Reshaping a minibinder against a DUF424 family protein

A histidine sits on a strand at one side of the binding site, close to a tyrosine and an aspartate, and offers a partner both a flat ring to lean against and nitrogens for hydrogen bonding. It belongs to the target of this work, a DUF424 family protein from Candidatus Naiadarchaeales, represented here by what may be a single domain. All structures and binding effects described here are model predictions, and experiments might show otherwise.

The target sequence was: MISYKEYKHGKTDLLIAACDSDLLGKTFHDSEKGLKLEVKKDFYGGSEISAEEFGKQLKKATIANLVGEKTISKAIDLGLVATSSVLKIQGVPHVQIVRGL

The starting binder, 92 residues long, was: MKKFDKKLSKRFNKMFEKYYEEYKKDPEKYELSKELLEEIKDLAKEIKKSLKSSSNKNQFFQQLQYYDVSQKDPASTRFFAKVKRILKRLLQ

In silico complex, binder last:
């Protein structure tokens, strides 16, 4: 299951924050790069949906902030993100999608 | 980041932090300031001078994903997206 939250801004901006549901509230570190991936419940925590339903919503997004293998695998399958754009921290993938990039 | 230019990274961070505070006050009504646009243009010029090969410019853009990881609310995510779009256009 995927946790999914929408943030609308103005007429045309749709930001989606989504993650694998089991990652909510967890924090991951990469000490060598000085990176911290915090899967904040107040940002990523929303409706729990299937990968198929997530895919339908993701196609509408102007910005997406995605965490987790299940969530990002769906985005890759839809051709919305290249594998080279994915950053892994303790094996947990993170990507941000911006329309027009 | 072995190939990441630390000077350019520090300059980007200072620019982002300075103007994000203005954006955060009223994201709905935010308009790109003349000052921020000029700083983005100056940064793009420095990137072109310091990273002459197209491979190096691609590496800088890939390193921007490190900043993606730090964006953990809708306001910062949207602001960073705005800056990335402008930078990409200027570096084409």

The binder's third helix covered the target's Leu35, Leu37, Leu87 and Ile89. Its fourth helix ran across Tyr7, Phe43, Leu15, Ile63 and Val98 toward Leu101, passing the histidine, His9, and the neighbouring Asp13. In each round, changes were made to the best design so far, called the parent, and the variant was compared with it.

In round 1, what Glu28Ala, Asp68Leu and Arg78Asp did to predicted binding was reduce it. The variant could not be placed reliably on the target. In the parent, Glu28 had touched the target's His9 and Asp68 its Gln96, while Arg78, in the fourth helix, lay against His9, Leu15 and Ile63 and formed a salt bridge with Asp13. An aspartate there would plausibly repel Asp13 and leave the hydrophobic surface uncovered, although the three changes could not be separated.

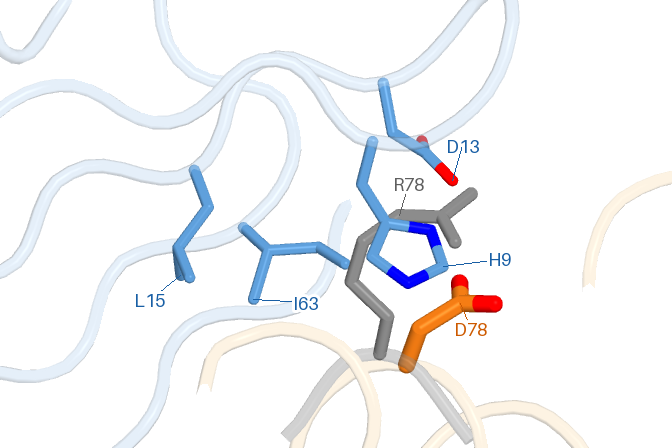
Arg78Asp beside the target's His9, Asp13, Leu15 and Ile63, with the old side chain gray, the new one orange and target residues blue. Each close-up shows one of several predicted models, with close polar atoms joined by dashes; the discussion ignores those that don't recur across predictions.

In round 2, predicted affinity for the Arg85Ala variant stayed about the same. Arg85, further along the fourth helix, had rested against the target's Val98 and Leu101 and hydrogen-bonded to the backbone of Arg99. Alanine kept only Leu101, which the binder's Lys84 and Lys88 no longer reached. These contacts apparently contributed little in this parent.

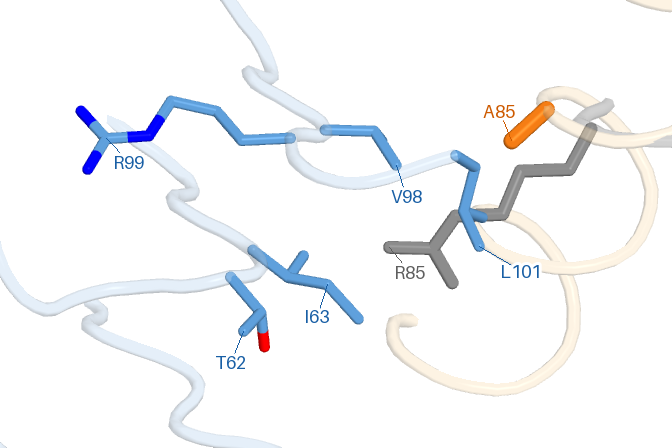
Arg85Ala with the target's Val98, Arg99 and Leu101.

Round 3 made one change, Asp73Asn, and the modelled outcome was no real difference in binding. Either residue, in the loop before the fourth helix, only grazed the target's Phe43. The binder's Gln65 moved from Leu87 to His94 of the target without evident benefit.

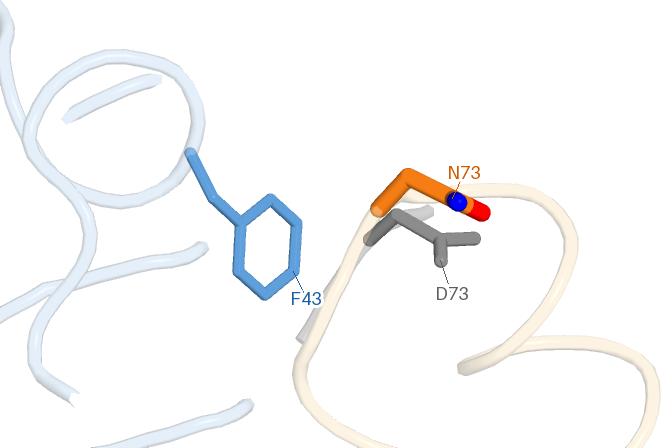
Asp73Asn near the target's Phe43.

In round 4, according to the model, Ala81Phe with Lys88Asp probably lowered affinity. Phenylalanine kept the alanine's contacts with the target's Ile63 and Val98 and added Gln96, but the binder shifted position, and both its Asp88 and Lys84 lay clear of Leu101. The ring may have been too bulky for a close-fitting spot, or aspartate too short and polar for the leucine.

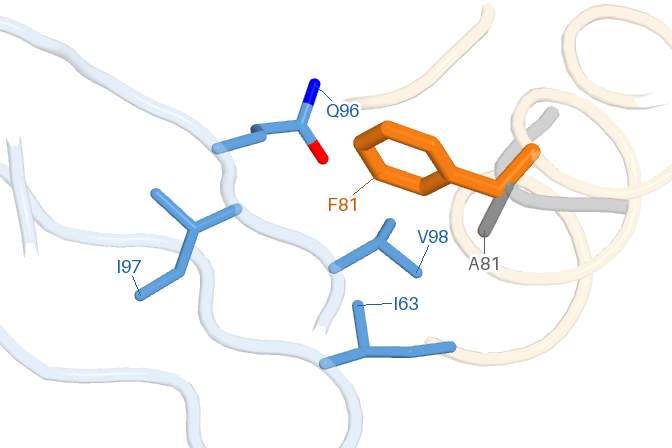
Ala81Phe with the target's Ile63, Gln96 and Val98.

The Glu28Val variant of round 5 was predicted to bind about as tightly as the parent. Valine leaned on the target's His9 as glutamate had, suggesting that this loop contact did not depend on a negative charge.

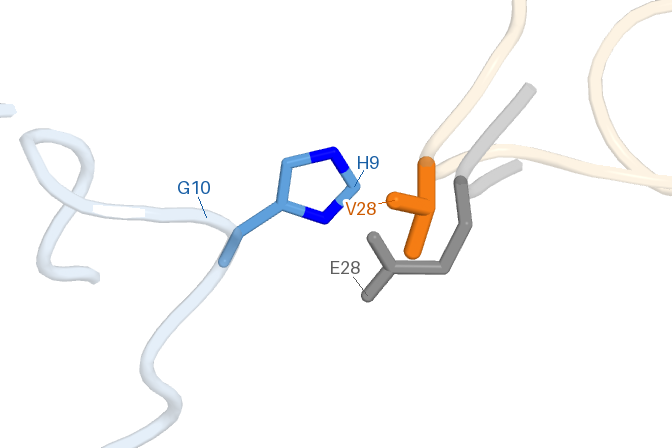
Glu28Val near the target's His9 and Gly10.

When Glu28Gln and Arg78Phe were introduced in round 6, predicted binding improved, and the variant became the parent. Phe78 retained the arginine's contacts with the target's His9, Asp13, Leu15 and Ile63 and extended to Tyr7 and Lys8. The salt bridge to Asp13 passed to the binder's Arg85, and its Tyr23 settled against His9. Gln28 only brushed His9 and Gly10. An aromatic ring suits a patch of ring-bearing and aliphatic side chains, which made Phe78 the likelier cause, though it was not tested alone.

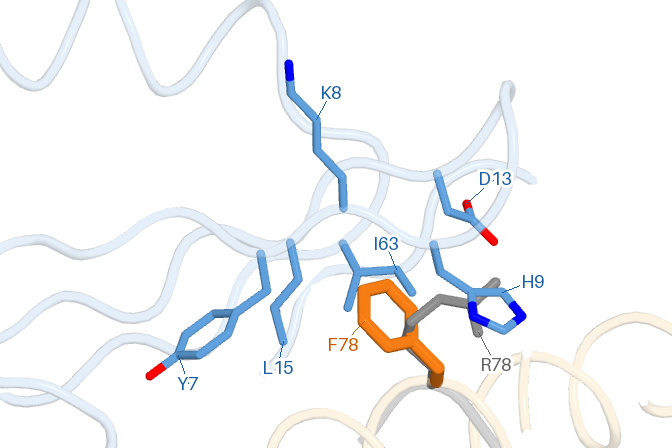
Arg78Phe among the target's Tyr7, Lys8, His9, Asp13, Leu15 and Ile63.

In round 7, Ser70Gln, Thr77Val and Lys82Tyr did essentially nothing to computed binding. Two previously unengaged positions reached the target, Gln70 meeting Leu35 and the Lys36 backbone, and Tyr82 hydrogen-bonding to His9 and Asp13. Val77 lay against Leu15 as threonine had. The binder's Arg85 lost a hydrogen bond to the Thr62 backbone, and the added contacts brought no net gain.

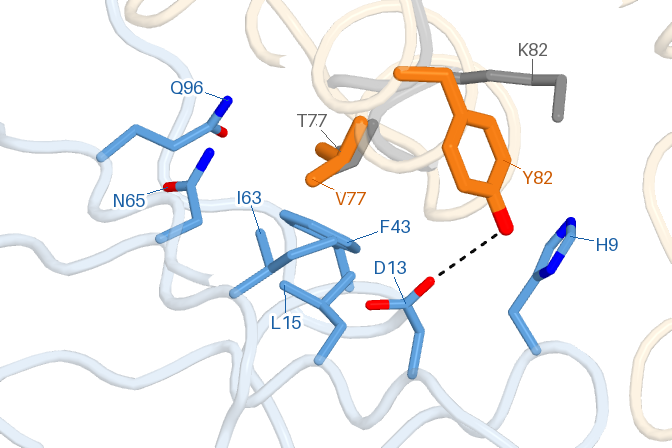
Thr77Val and Lys82Tyr with the target's His9, Asp13 and Leu15.

In round 8, predicted affinity for the Ser9Lys variant went down. Neither residue at this position in the binder's first helix held a contact with the target. Elsewhere, Tyr23 left the target's His9, and Lys72 moved from Glu38 and Lys40 to Phe43 and His94. Any effect was presumably indirect.

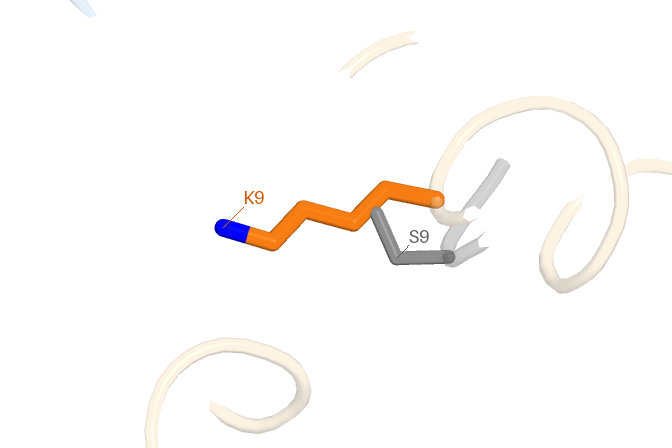
Ser9Lys, with no target residue near enough to be drawn.

Round 9 brought the change Gln65Ile, and the modelled outcome was a decline. Gln65, in the third helix, had skimmed the target's Ser85, Val86 and Leu87, whereas isoleucine made no lasting contact. The binder shifted, separating its Asp68 from Gln96 and its Val69 from Leu37 and Ile89. The long, polar glutamine may have helped to seat the helix in a way that a shorter, branched side chain could not.

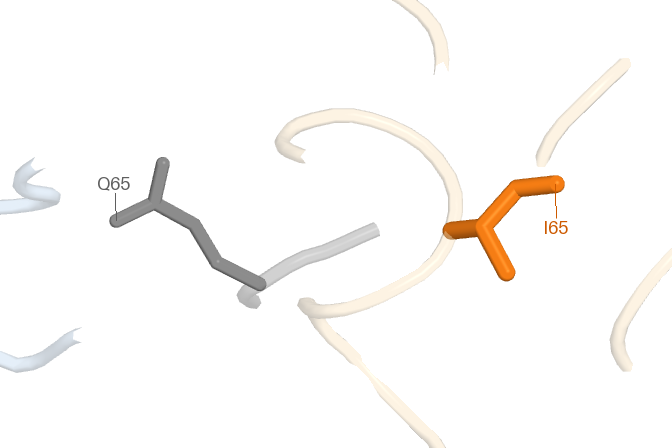
Gln65Ile, with the old binder laid onto the new pose and no target residue near enough to be drawn.

In round 10, the model indicated that Asp73Glu with Lys88Arg probably lowered affinity. Both changes conserved charge and contacts, with Glu73 just reaching the target's Phe43 and Arg88 lying against Leu101. The binder's Val69 lost Ile89 and its Arg85 lost the Thr62 backbone, but new hydrogen bonds formed to Asn65 and Gln96, so the contacts gave no clear explanation.

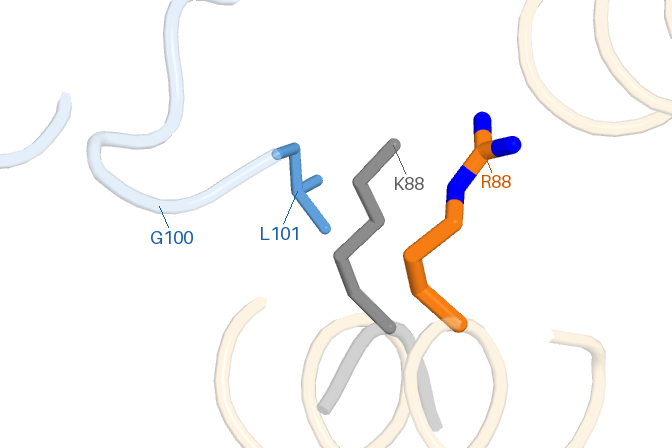
Lys88Arg near the target's Gly100 and Leu101.

The round 11 variant, Arg85Ala with Lys88Met, was predicted to bind far less tightly than the parent. Alanine touched the target's Leu101 but gave up the salt bridge to Asp13, the hydrogen bonds to the Thr62 and Arg99 backbones, and the contact with Val98. Met88 failed to hold Leu101. Arg85Ala had been tolerated in round 2, when Arg78 still paired with Asp13, so Arg85 had probably become important on inheriting that role. Lys88Met may also have contributed.

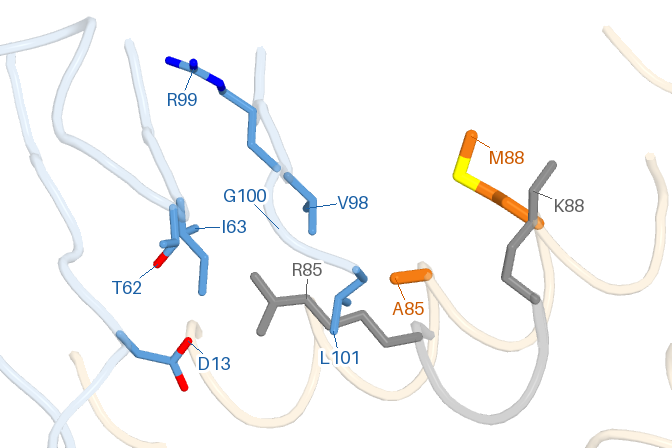
Arg85Ala and Lys88Met with the target's Asp13, Thr62, Val98, Arg99 and Leu101.

With Gln62Thr and Gln71Leu introduced in round 12, predicted binding weakened. Position 62, in the third helix, remained at the fringe of the target's Ser84, and position 71, in the following loop, stayed in marginal contact with Phe43, Asn65 and Gln96. The contacts did not account for the decline.

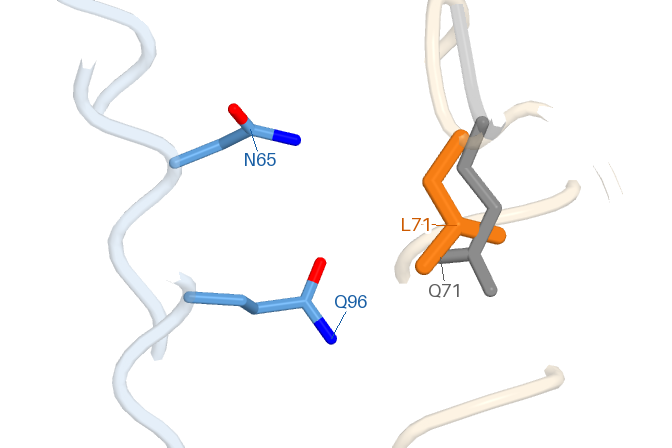
Gln71Leu near the target's Asn65 and Gln96.

In round 13, the effect of Lys72Met, Phe78Trp and Lys88Arg was to reduce computed binding. Met72 exchanged the lysine's salt bridge with the target's Glu38, and its contact with Lys40, for Phe43. Trp78 kept Tyr7, His9 and Leu15 but lost Lys8, Asp13 and Ile63, suggesting that the larger ring fitted less well. Arg88 stayed on Leu101, while the binder's Tyr66 left Leu35 and Leu87. Any of these losses could have mattered.

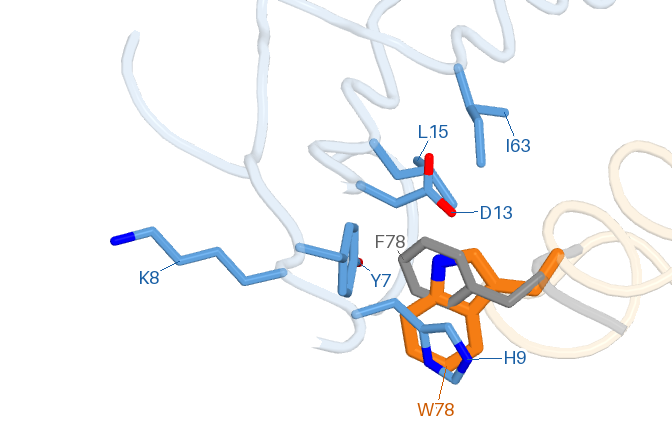
Phe78Trp among the target's Tyr7, Lys8, His9, Asp13, Leu15 and Ile63.

In round 14, predicted affinity for the variant carrying Ser70Gln, Asp73Asn and Thr77Val went up, and it became the parent. The contacts changed little: Gln70 came within reach of the target's Gly34, Leu35 and Lys36, Asn73 grazed Phe43, and Val77 stayed against Leu15. Replacing a hydroxyl with a methyl beside a leucine, and removing a charge near a phenylalanine, could each suit this nonpolar surface. All three changes had appeared in neutral rounds, however, so the gain could not be assigned to any one.

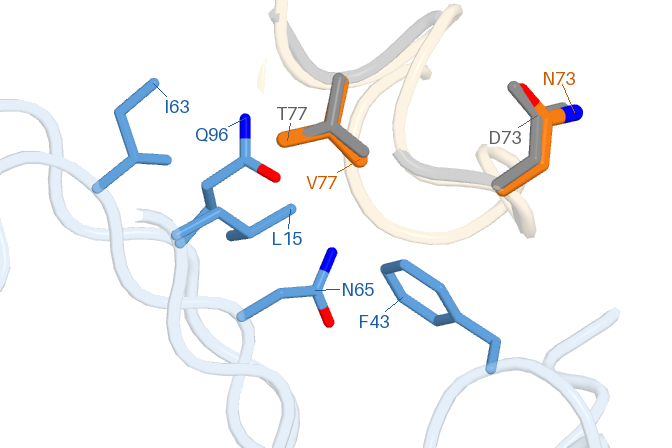
Thr77Val and Asp73Asn with the target's Leu15, Phe43 and Ile63.

Round 15 paired Lys72Asn with Lys88His, and the modelled outcome was an improvement, so both were carried forward. Where Lys72 had simply rested against the target's Glu38, Asn72 hydrogen-bonded to it and also touched Lys40. A neutral amide may sit more comfortably between these opposite charges. His88 preserved the contact with Leu101. Across the interface, the binder's Tyr19 gained a hydrogen bond to His9 and its Gln28 bonded to the backbones of Lys8 and Gly10, which may also have helped.

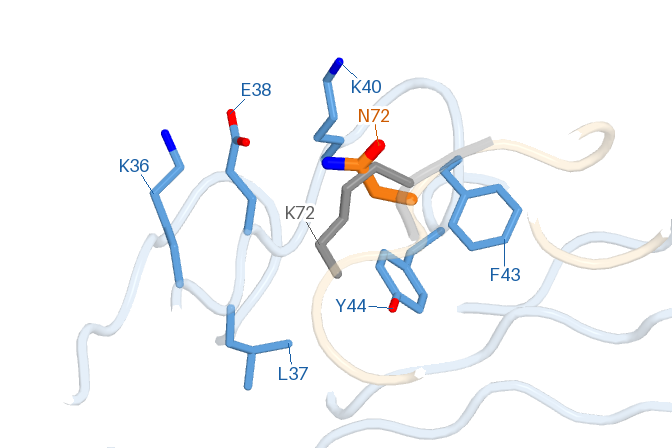
Lys72Asn with the target's Glu38, Lys40 and Phe43.

In round 16, by the model's estimate, Gln71Leu alone probably raised affinity, and the variant became the parent. Leucine kept the backbone hydrogen bond to the target's Asn65 and gave up the glutamine's bond to Gln96, while the binder's Met1 gained a contact with Lys33. These differences did not readily explain the gain. The contrast with round 12 could have reflected either Gln62Thr there or the intervening changes around this loop.

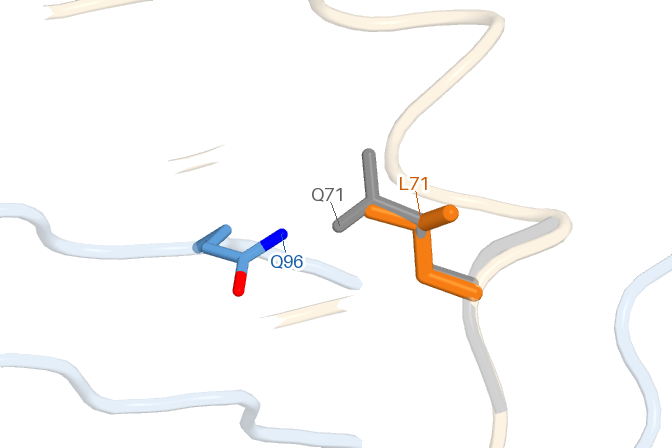
Gln71Leu beside the target's Gln96.

The round 17 variant, Lys29His with Val69Met, was predicted to bind less tightly than the parent. His29 lost the lysine's faint contact with the target's His9. Met69 kept the valine's contacts with Leu37, Ile89 and His94 and added Leu35. The longer, more flexible chain may have crowded a site that valine already filled, although its effect was not isolated.

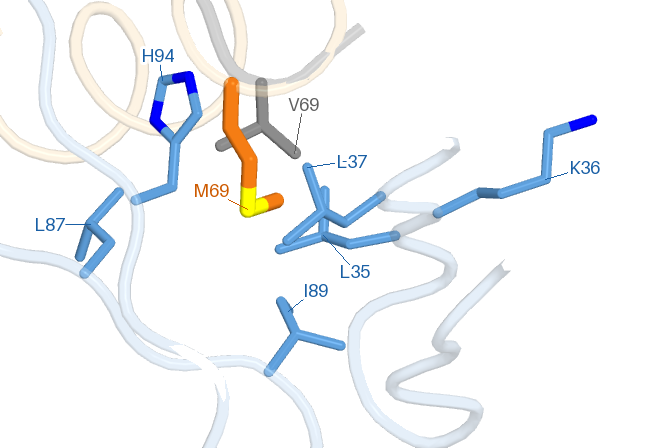
Val69Met among the target's Leu35, Leu37, Ile89 and His94.

The best design was therefore that of round 16, carrying Glu28Gln, Ser70Gln, Gln71Leu, Lys72Asn, Asp73Asn, Thr77Val, Arg78Phe and Lys88His. It was predicted to bind far better than the starting binder, with a confidently modelled interface.

Its sequence was: MKKFDKKLSKRFNKMFEKYYEEYKKDPQKYELSKELLEEIKDLAKEIKKSLKSSSNKNQFFQQLQYYDVQLNNPASVFFFAKVKRILHRLLQ

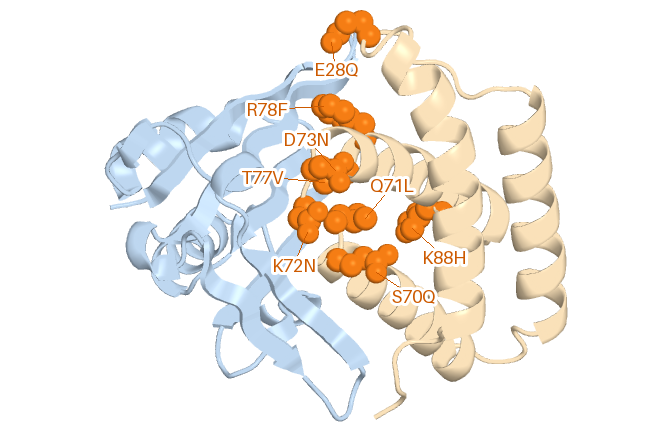
The whole final complex, with the target pale blue, the binder pale orange and side chains that differ from the start as orange spheres.

Taken together, the predictions favored a binder that covered the target's nonpolar strand surfaces with modestly sized side chains. Phenylalanine at binder position 78 spanned Tyr7, His9, Leu15 and Ile63, supported by Pro74 and Val77 near Phe43 and a small Ala81 over Ile63 and Val98. On the third helix, Tyr66 and Val69 covered Leu35, Leu37, Leu87 and Ile89. Around this core the predictions favored polar partners: arginine at 85 for Asp13 once position 78 was nonpolar, glutamine at 65 near Ser85, asparagine at 72 for Glu38, and Tyr19 and Gln28 for His9 and its neighbouring backbone. Histidine at 88 maintained contact with Leu101, and leucine at 71 helped in the remodelled loop.

The changes to avoid on their own evidence were isoleucine at binder position 65 and lysine at 9. More tentatively, since each came with other changes, the predictions disfavored an acid at 78 or 88, extra bulk at 69, 78 or 81, and removal of the arginine that paired with the target's Asp13.